# Side-chain replacements in a minibinder against a DUF4359 protein

The target is a DUF4359 domain-containing protein from Cyanophyceae.

Target sequence: MKRLRRWGYPSVVKPQVVKAWGLSAMLGLSGAIALAGIISTPQAAQAYIERVTLFLSRGPEEDYETFLRRAEAITRAAVQRSFDTDLLMTEVIVVVVGENQGLSIPIMEVQVTRNEWRERPDPQYWARYYESAPRLLSF

Starting binder sequence: MIEDILREVFPNWTLEEEDDEDTDFYLYSEDGNDELEIYVDDDNVINIYVERFRTGDGYFVIIPISNRNDYEEFREKLKLFRRRFRAVLAA

Predicted structure:
Amino acid sequence: MKRLRRWGYPSVVKPQVVKAWGLSAMLGLSGAIALAGIISTPQAAQAYIERVTLFLSRGPEEDYETFLRRAEAITRAAVQRSFDTDLLMTEVIVVVVGENQGLSIPIMEVQVTRNEWRERPDPQYWARYYESAPRLLSF
Amino acid sequence: MIEDILREVFPNWTLEEEDDEDTDFYLYSEDGNDELEIYVDDDNVINIYVERFRTGDGYFVIIPISNRNDYEEFREKLKLFRRRFRAVLAA
Repeated sequence: MKRLRRWGYPSVVKPQVVKAWGLSAMLGLSGAIALAGIISTPQAAQAYIERVTLFLSRGPEEDYETFLRRAEAITRAAVQRSFDTDLLMTEVIVVVVGENQGLSIPIMEVQVTRNEWRERPDPQYWARYYESAPRLLSF
Repeated sequence: MIEDILREVFPNWTLEEEDDEDTDFYLYSEDGNDELEIYVDDDNVINIYVERFRTGDGYFVIIPISNRNDYEEFREKLKLFRRRFRAVLAA
């Protein structure tokens, strides 16, 4: 398997990532992500991780910087909503998938614990950006 | 048929096919730095997983198609991806 050489996530296997619907299942394919996996239904005193996938289409003539600012805004709202909705949630992962002209690729990912977000509720600080995205999206 | 199209669109890449019943195709660049895993799912989506070994960067790309049995559309969409990916490789 050249299939296990990547970031530890079994992303090379299934389109489940594409069908991930914001509740879980998407580990973000963030490169060197450990197989920490989805620790979403443990015993009471354990960590709760929510994974959210957001989709964002390019606006007419929108430049990439503006597109990213929109991605950051919806990410901030999603992280805040996840923590506000469930007090047991200890960690949130948000991936924004950008689309232009029929091709989609992740453009940014934020992975934060509740404590990290409380200390700095700023998606730009925590985000990882996919540097190939503007070229693949043809910006 | 898909194999032939992959060889046409990526002629200088090494193509491997997985031996099981779910056919995933793997393409390796000439310098060995880039891997593409390509398959078409039941929802008529081309899935392309990209890995760049030198940097450890990886991501997925999805491209909807109208009919997964339309090999001309498949070829066309792969050529679209190739054009965009060449810009990434040149950077």

The structures here are modeled, and every effect on binding is computed from them rather than measured.

## Round 1

What does p.Asp57Glu, in the binder's fifth strand, do to the starting design?

Result: Computed binding goes up. Asp57 has no steady partner, whereas Glu57, in a shifted pose, hydrogen-bonds to target Ser132 and the backbone of Glu131 and Ser132. The extra methylene probably provides the reach. This variant becomes the parent sequence, the best so far and the basis for further replacements.

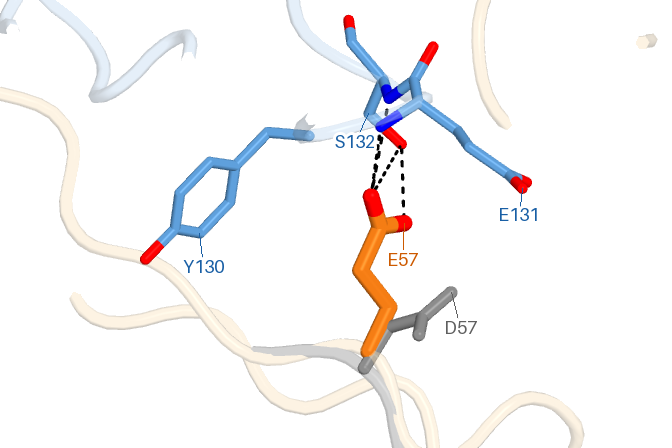
p.Asp57Glu near target Tyr130, Glu131 and Ser132, with the old side chain gray, the new one orange and target residues blue. These views use one predicted model apiece and draw its polar contacts as dashes; the discussion ignores those that don't recur across predictions.

## Round 2

How does p.Tyr59Lys, in the same strand, compare with the parent sequence?

Result: It is a far poorer predicted binder and is discarded. Tyr59 nestles against target Ile105, Tyr130, Ser132 and Leu136, while the lysine variant cannot be placed reliably. A flexible, charged chain seems ill suited to this largely nonpolar patch.

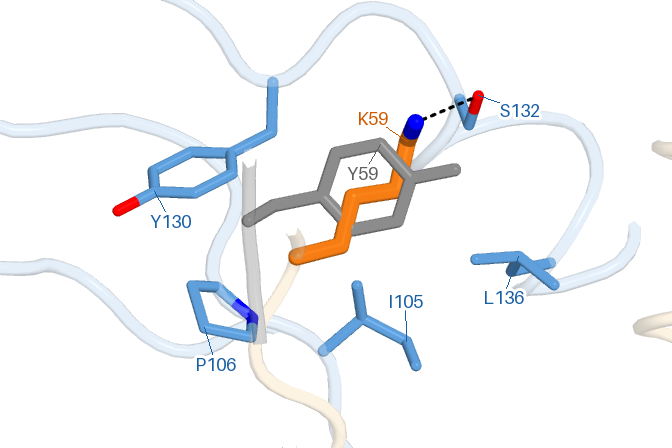
p.Tyr59Lys with target Ile105, Pro106, Tyr130, Ser132 and Leu136.

## Round 3

What follows from p.Val88Lys in the binder's second helix?

Result: Computed binding drops sharply, so valine stays. Val88 rests against target Ser132 and Leu136; with lysine, no dependable complex emerges. Its length and charge are probably hard to accommodate against the target's helix.

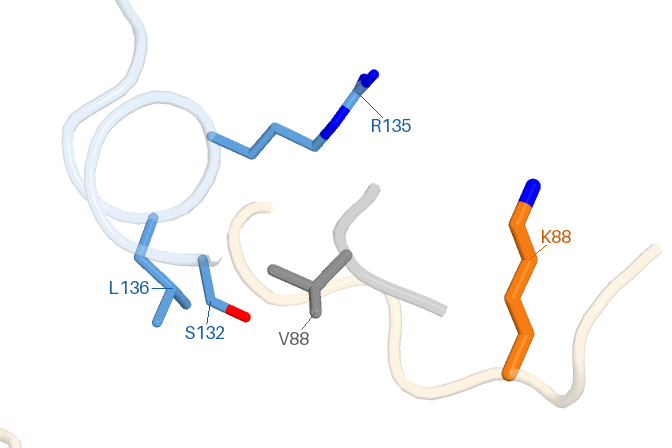
p.Val88Lys, overlaid on the earlier pose, with target Ser132, Arg135 and Leu136.

## Round 4

How does the binder fare with p.Glu18Leu in a loop and p.Glu51Asn in its fourth strand?

Result: The pair is a better predicted binder and becomes the parent sequence. Glu18 has no steady contact going into this round, but Leu18 lies against target Arg3. Position 51 trades a faint touch on target Arg5 for one on Val12. The binder also repositions, bringing its Tyr49 against target Pro15. Added nonpolar contact may help, but neither replacement can be credited individually.

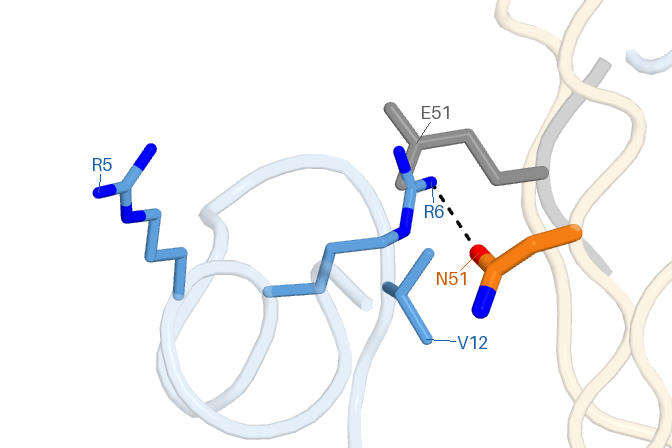
p.Glu51Asn with target Arg5, Arg6 and Val12.

## Round 5

What is the effect of adding a hydroxyl in the fifth strand with p.Phe60Tyr?

Result: Computed binding is essentially unchanged, and Phe60 is retained. Phenylalanine contacts target Pro15, Val97 and Pro106, while tyrosine keeps only Pro106. The contacts do not explain why this costs so little.

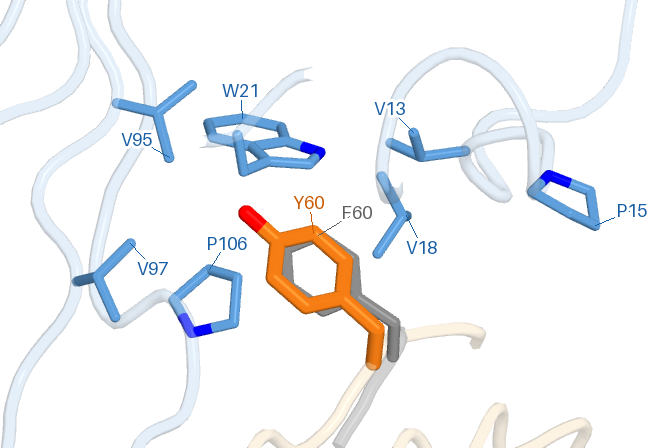
p.Phe60Tyr with target residues including Pro15, Val97 and Pro106.

## Round 6

How does p.Phe85Thr in the second helix affect the design?

Result: The variant is much less likely to bind, by the model, and is dropped. Phe85 leans on target Leu136, and the threonine variant has no trustworthy placement. A small, polar, beta-branched residue may both cover the leucine poorly and weaken the binder's helix.

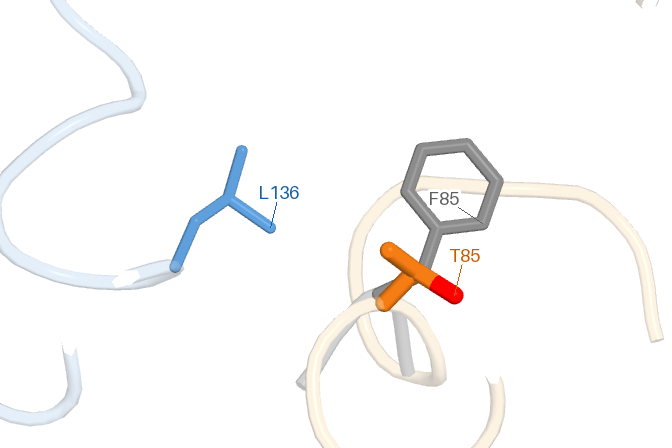
p.Phe85Thr with target Leu136.

## Round 7

What happens with p.Pro64Arg in the fifth strand?

Result: It scores below the parent sequence, so proline stays. Both residues only graze target Gly102, but the binder moves. Its Tyr49 leaves target Pro15, and its Glu57 loses the hydrogen bonds to the backbone of target Glu131 and Ser132. Proline's rigidity may help keep the strand aligned.

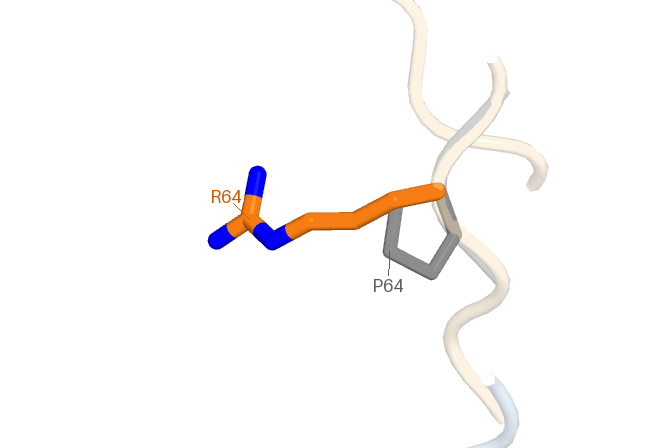
p.Pro64Arg, with no target residue near enough to be drawn.

## Round 8

What comes of combining p.Gly58Leu in the fifth strand with p.Arg75Phe in the second helix?

Result: The pair scores level with the parent sequence and is not adopted. Gly58 brushes target Ser11, Val12 and Tyr130; after some movement, Leu58 brushes only Tyr130. Position 75 has no steady target contact either way, so the added hydrophobic bulk apparently finds little to engage.

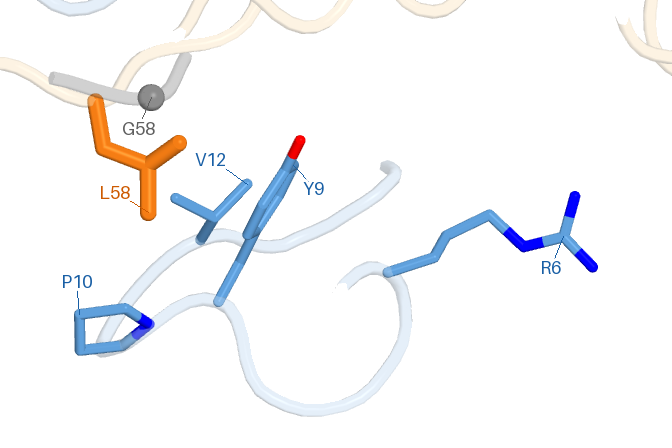
p.Gly58Leu with target Arg6, Tyr9, Pro10 and Val12.

## Round 9

How does an aliphatic side chain perform in the fifth strand, with p.Tyr59Leu?

Result: Computed binding falls steeply, and tyrosine is kept. In an altered pose, Leu59 holds target Tyr130 and Ser132 but misses Ile105 and Leu136, and binder Phe60 loses target Val97. Taken with the lysine result, this suggests that the site needs tyrosine's breadth and reach, beyond mere hydrophobicity.

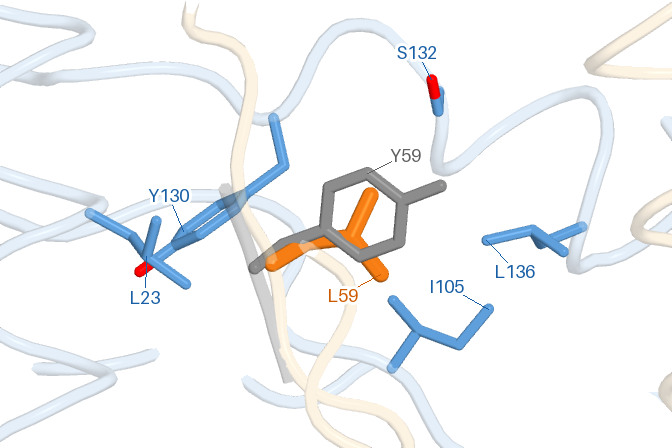
p.Tyr59Leu with target Leu23, Ile105, Tyr130, Ser132 and Leu136.

## Round 10

What do p.Phe85Tyr and p.Val88Ile do together in the second helix?

Result: They make a much poorer predicted binder and are set aside. Tyr85 only skims target Leu136, while Ile88 keeps Leu136 but exchanges Ser132 for Arg135. As the binder resettles, its Tyr59 gains target Pro106, its Glu57 loses the hydrogen bond to target Glu131's backbone, and its Ala87 leaves target Arg135. The fit here seems too close for these enlargements, though either could be responsible.

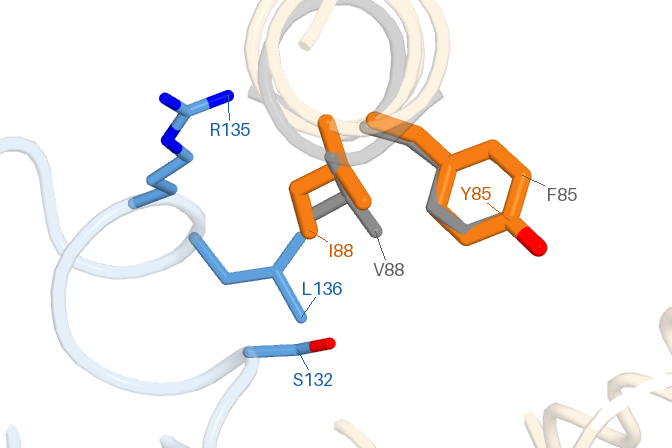
p.Phe85Tyr and p.Val88Ile with target Ser132, Arg135 and Leu136.

## Round 11

Where does p.Phe60Ile, in the fifth strand, leave the design?

Result: It is less likely to bind, by the model, so Phe60 remains. Ile60 keeps target Pro106 and picks up Val12 but loses Pro15 and Val97. The complex adjusts, and binder Tyr59 gains a hydrogen bond to target Ser132. Tyrosine at 60 loses the same partners without penalty, so the aromatic shape may matter more than those particular contacts.

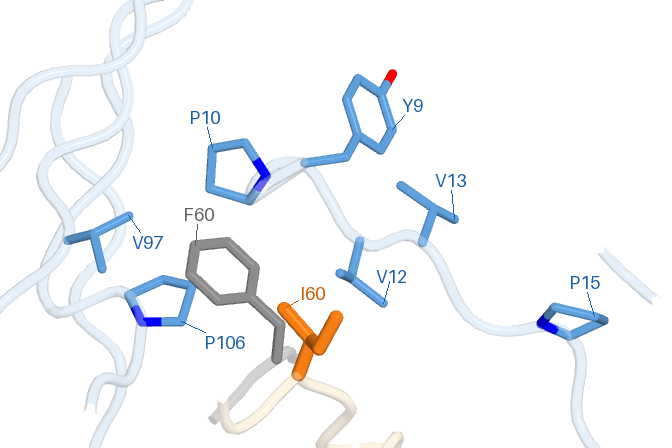
p.Phe60Ile with target residues including Val12, Pro15, Val97 and Pro106.

## Round 12

How do p.Tyr39Glu in the third strand and p.Phe81Tyr in the second helix fare together?

Result: Computed binding goes down, and neither is kept. Position 39 swaps a marginal contact with target Lys14 for one with Lys19, and Tyr81 loosens phenylalanine's hold on target Leu136. Binder Leu80 gains target Leu103 as the pose changes. However, binder Tyr49 loses target Pro15, Tyr59 loses Ile105, and Glu57 loses its bond to Glu131's backbone. This round alone cannot apportion the decline.

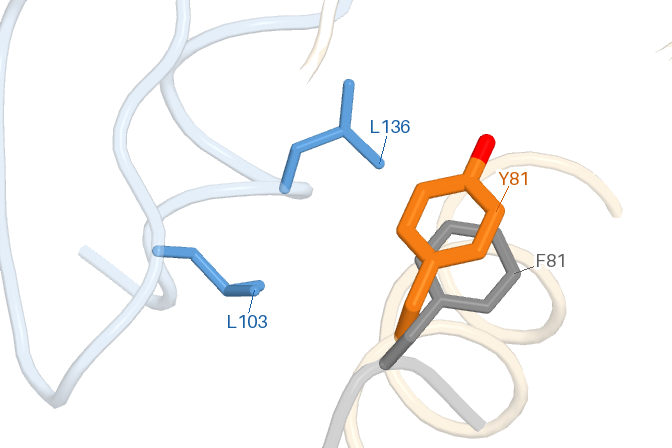
p.Phe81Tyr with target Leu103 and Leu136.

## Round 13

Does p.Ala87Ser, in the second helix, alter the prediction?

Result: Computed binding holds about steady, and alanine stays. Ala87 sits against target Arg135, which Ser87 hardly reaches. The binder also shifts, parting its Tyr49 from target Pro15, so neither contact appears essential.

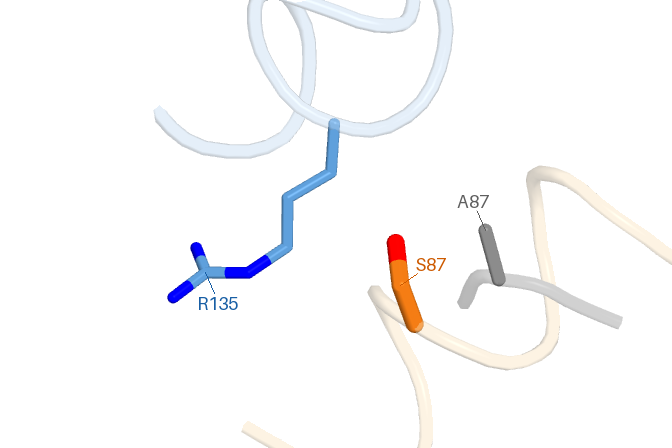
p.Ala87Ser with target Arg135.

## Round 14

What does adding a methyl group in the fifth strand with p.Gly58Ala do?

Result: The variant is about as likely to bind as the parent sequence, by the model, and is not adopted. In a changed pose, Ala58 lightly touches target Trp7 and Tyr130, where glycine grazes Ser11, Val12 and Tyr130. As with leucine, a side chain here seems tolerated without finding a firm partner.

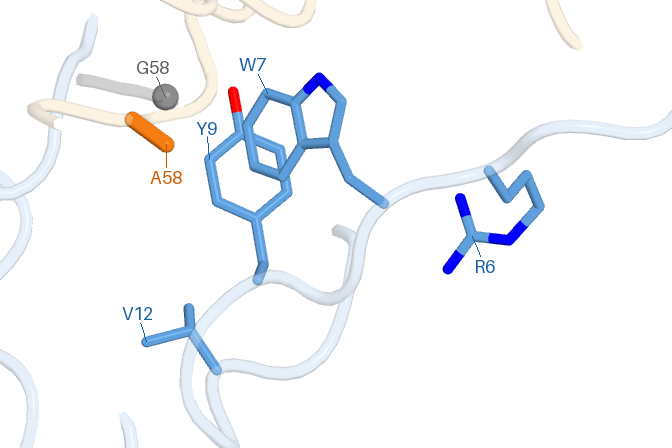
p.Gly58Ala with target Arg6, Trp7, Tyr9 and Val12.

## Round 15

How does p.Tyr39Glu behave by itself?

Result: It scores on a par with the parent sequence, which stands. Like tyrosine, Glu39 only skims target Lys14, forming no salt bridge. The binder moves, and its Ala87 slips off target Arg135. This points to p.Phe81Tyr as the likelier liability in round 12, perhaps because a hydroxyl suits the surroundings of target Leu136 poorly.

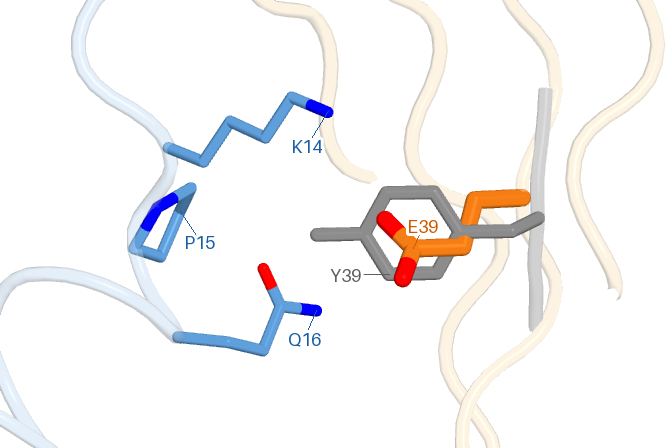
p.Tyr39Glu with target Lys14, Pro15 and Gln16.

## Round 16

What happens when p.Glu57Asp restores the original residue in the current parent sequence?

Result: This is a far poorer predicted binder, so glutamate stays. The hydrogen bonds to target Glu131 and Ser132 disappear, and the shifted pose puts Asp57 near Glu131's negative charge. Lost reach and repulsion probably both contribute, consistent with round 1.

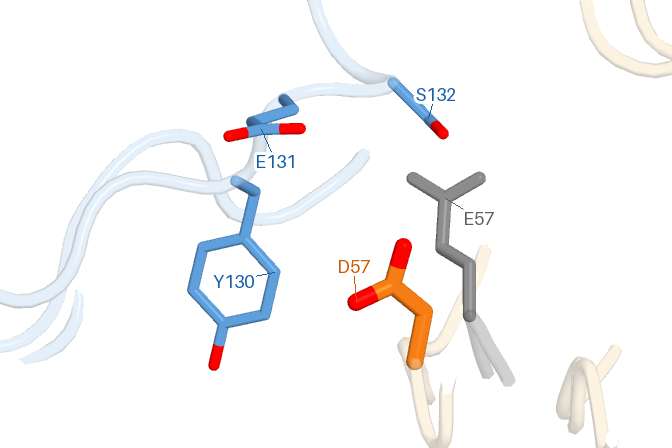
p.Glu57Asp with target Tyr130, Glu131 and Ser132.

## Round 17

What is the outcome of pairing p.Tyr59Phe with p.Phe85Thr?

Result: The pair scores far below the parent sequence and is discarded. Phe59 keeps target Tyr130 and Leu136 but loses Ile105 and Ser132, while Thr85 still meets Leu136. With the binder displaced, its Tyr49 leaves target Pro15 and its Glu57 loses the bonds to the backbone of target Glu131 and Ser132. Because p.Phe85Thr is very costly alone, the worth of Tyr59's hydroxyl remains unresolved.

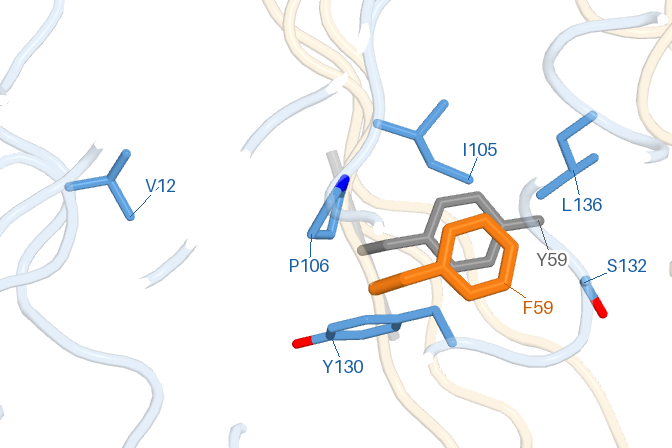
p.Tyr59Phe with target residues including Ile105, Tyr130, Ser132 and Leu136.

## Round 18

How does the fifth strand respond to p.Glu57Asp together with p.Ile62Val?

Result: Computed binding goes down heavily, and neither is carried forward. The parent sequence has Glu57's hydrogen bonds and a main-chain hydrogen bond from Ile62 to target Ser104, but the variant's position is too uncertain to assign contacts. Valine could in principle keep that backbone bond, and p.Glu57Asp alone causes a large drop, so p.Ile62Val cannot be judged.

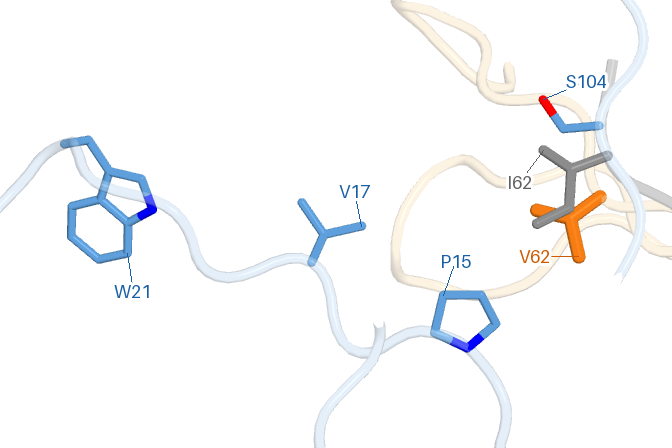
p.Ile62Val with target Pro15, Val17, Trp21 and Ser104.

## The best design

The round 4 design, carrying p.Glu18Leu, p.Glu51Asn and p.Asp57Glu, is the best overall. It is a far better predicted binder than the start, with a confidently modeled interface.

Final binder sequence: MIEDILREVFPNWTLEELDDEDTDFYLYSEDGNDELEIYVDDDNVINIYVNRFRTGEGYFVIIPISNRNDYEEFREKLKLFRRRFRAVLAA

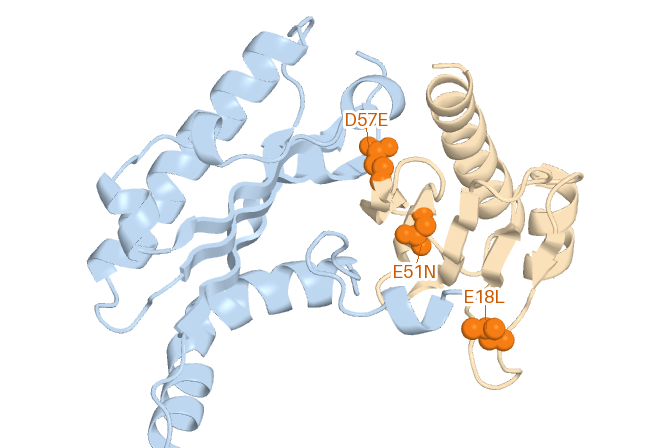
The whole final complex, with the target pale blue, the binder pale orange and side chains that differ from the start as orange spheres.

## What this target wants

The predictions favor a binder that lays a strand along target Leu103 to Pro106 and a helix against Ser132, Arg135 and Leu136. In the strand, they favor glutamate at 57 to reach the backbone of target Glu131 and Ser132, tyrosine at 59 to span Ile105 to Leu136, and an aromatic ring at 60 against Pro106. Binder Ile62 pairs with target Ser104's backbone, Val61 and Ile63 cover target Leu103, and Pro64 may steady the arrangement.

In the helix, the models favor nonpolar Phe81, Phe85 and compact Val88 around target Leu136. Binder Arg84 adds hydrogen bonds to target Gln101, Ser138 and the Leu136 backbone, and binder Asp24 and Glu37 form salt bridges with target Lys14, though none of these is varied. Leu18 and Asn51 are supported only as a pair, while positions 39, 58 and 87 tolerate the replacements tried.

The predictions argue against aspartate at 57, lysine or leucine at 59, isoleucine at 60, arginine at 64, threonine at 85 and lysine at 88. On the weaker evidence of paired replacements, they also discourage adding hydroxyls to the rings at 81 and 85.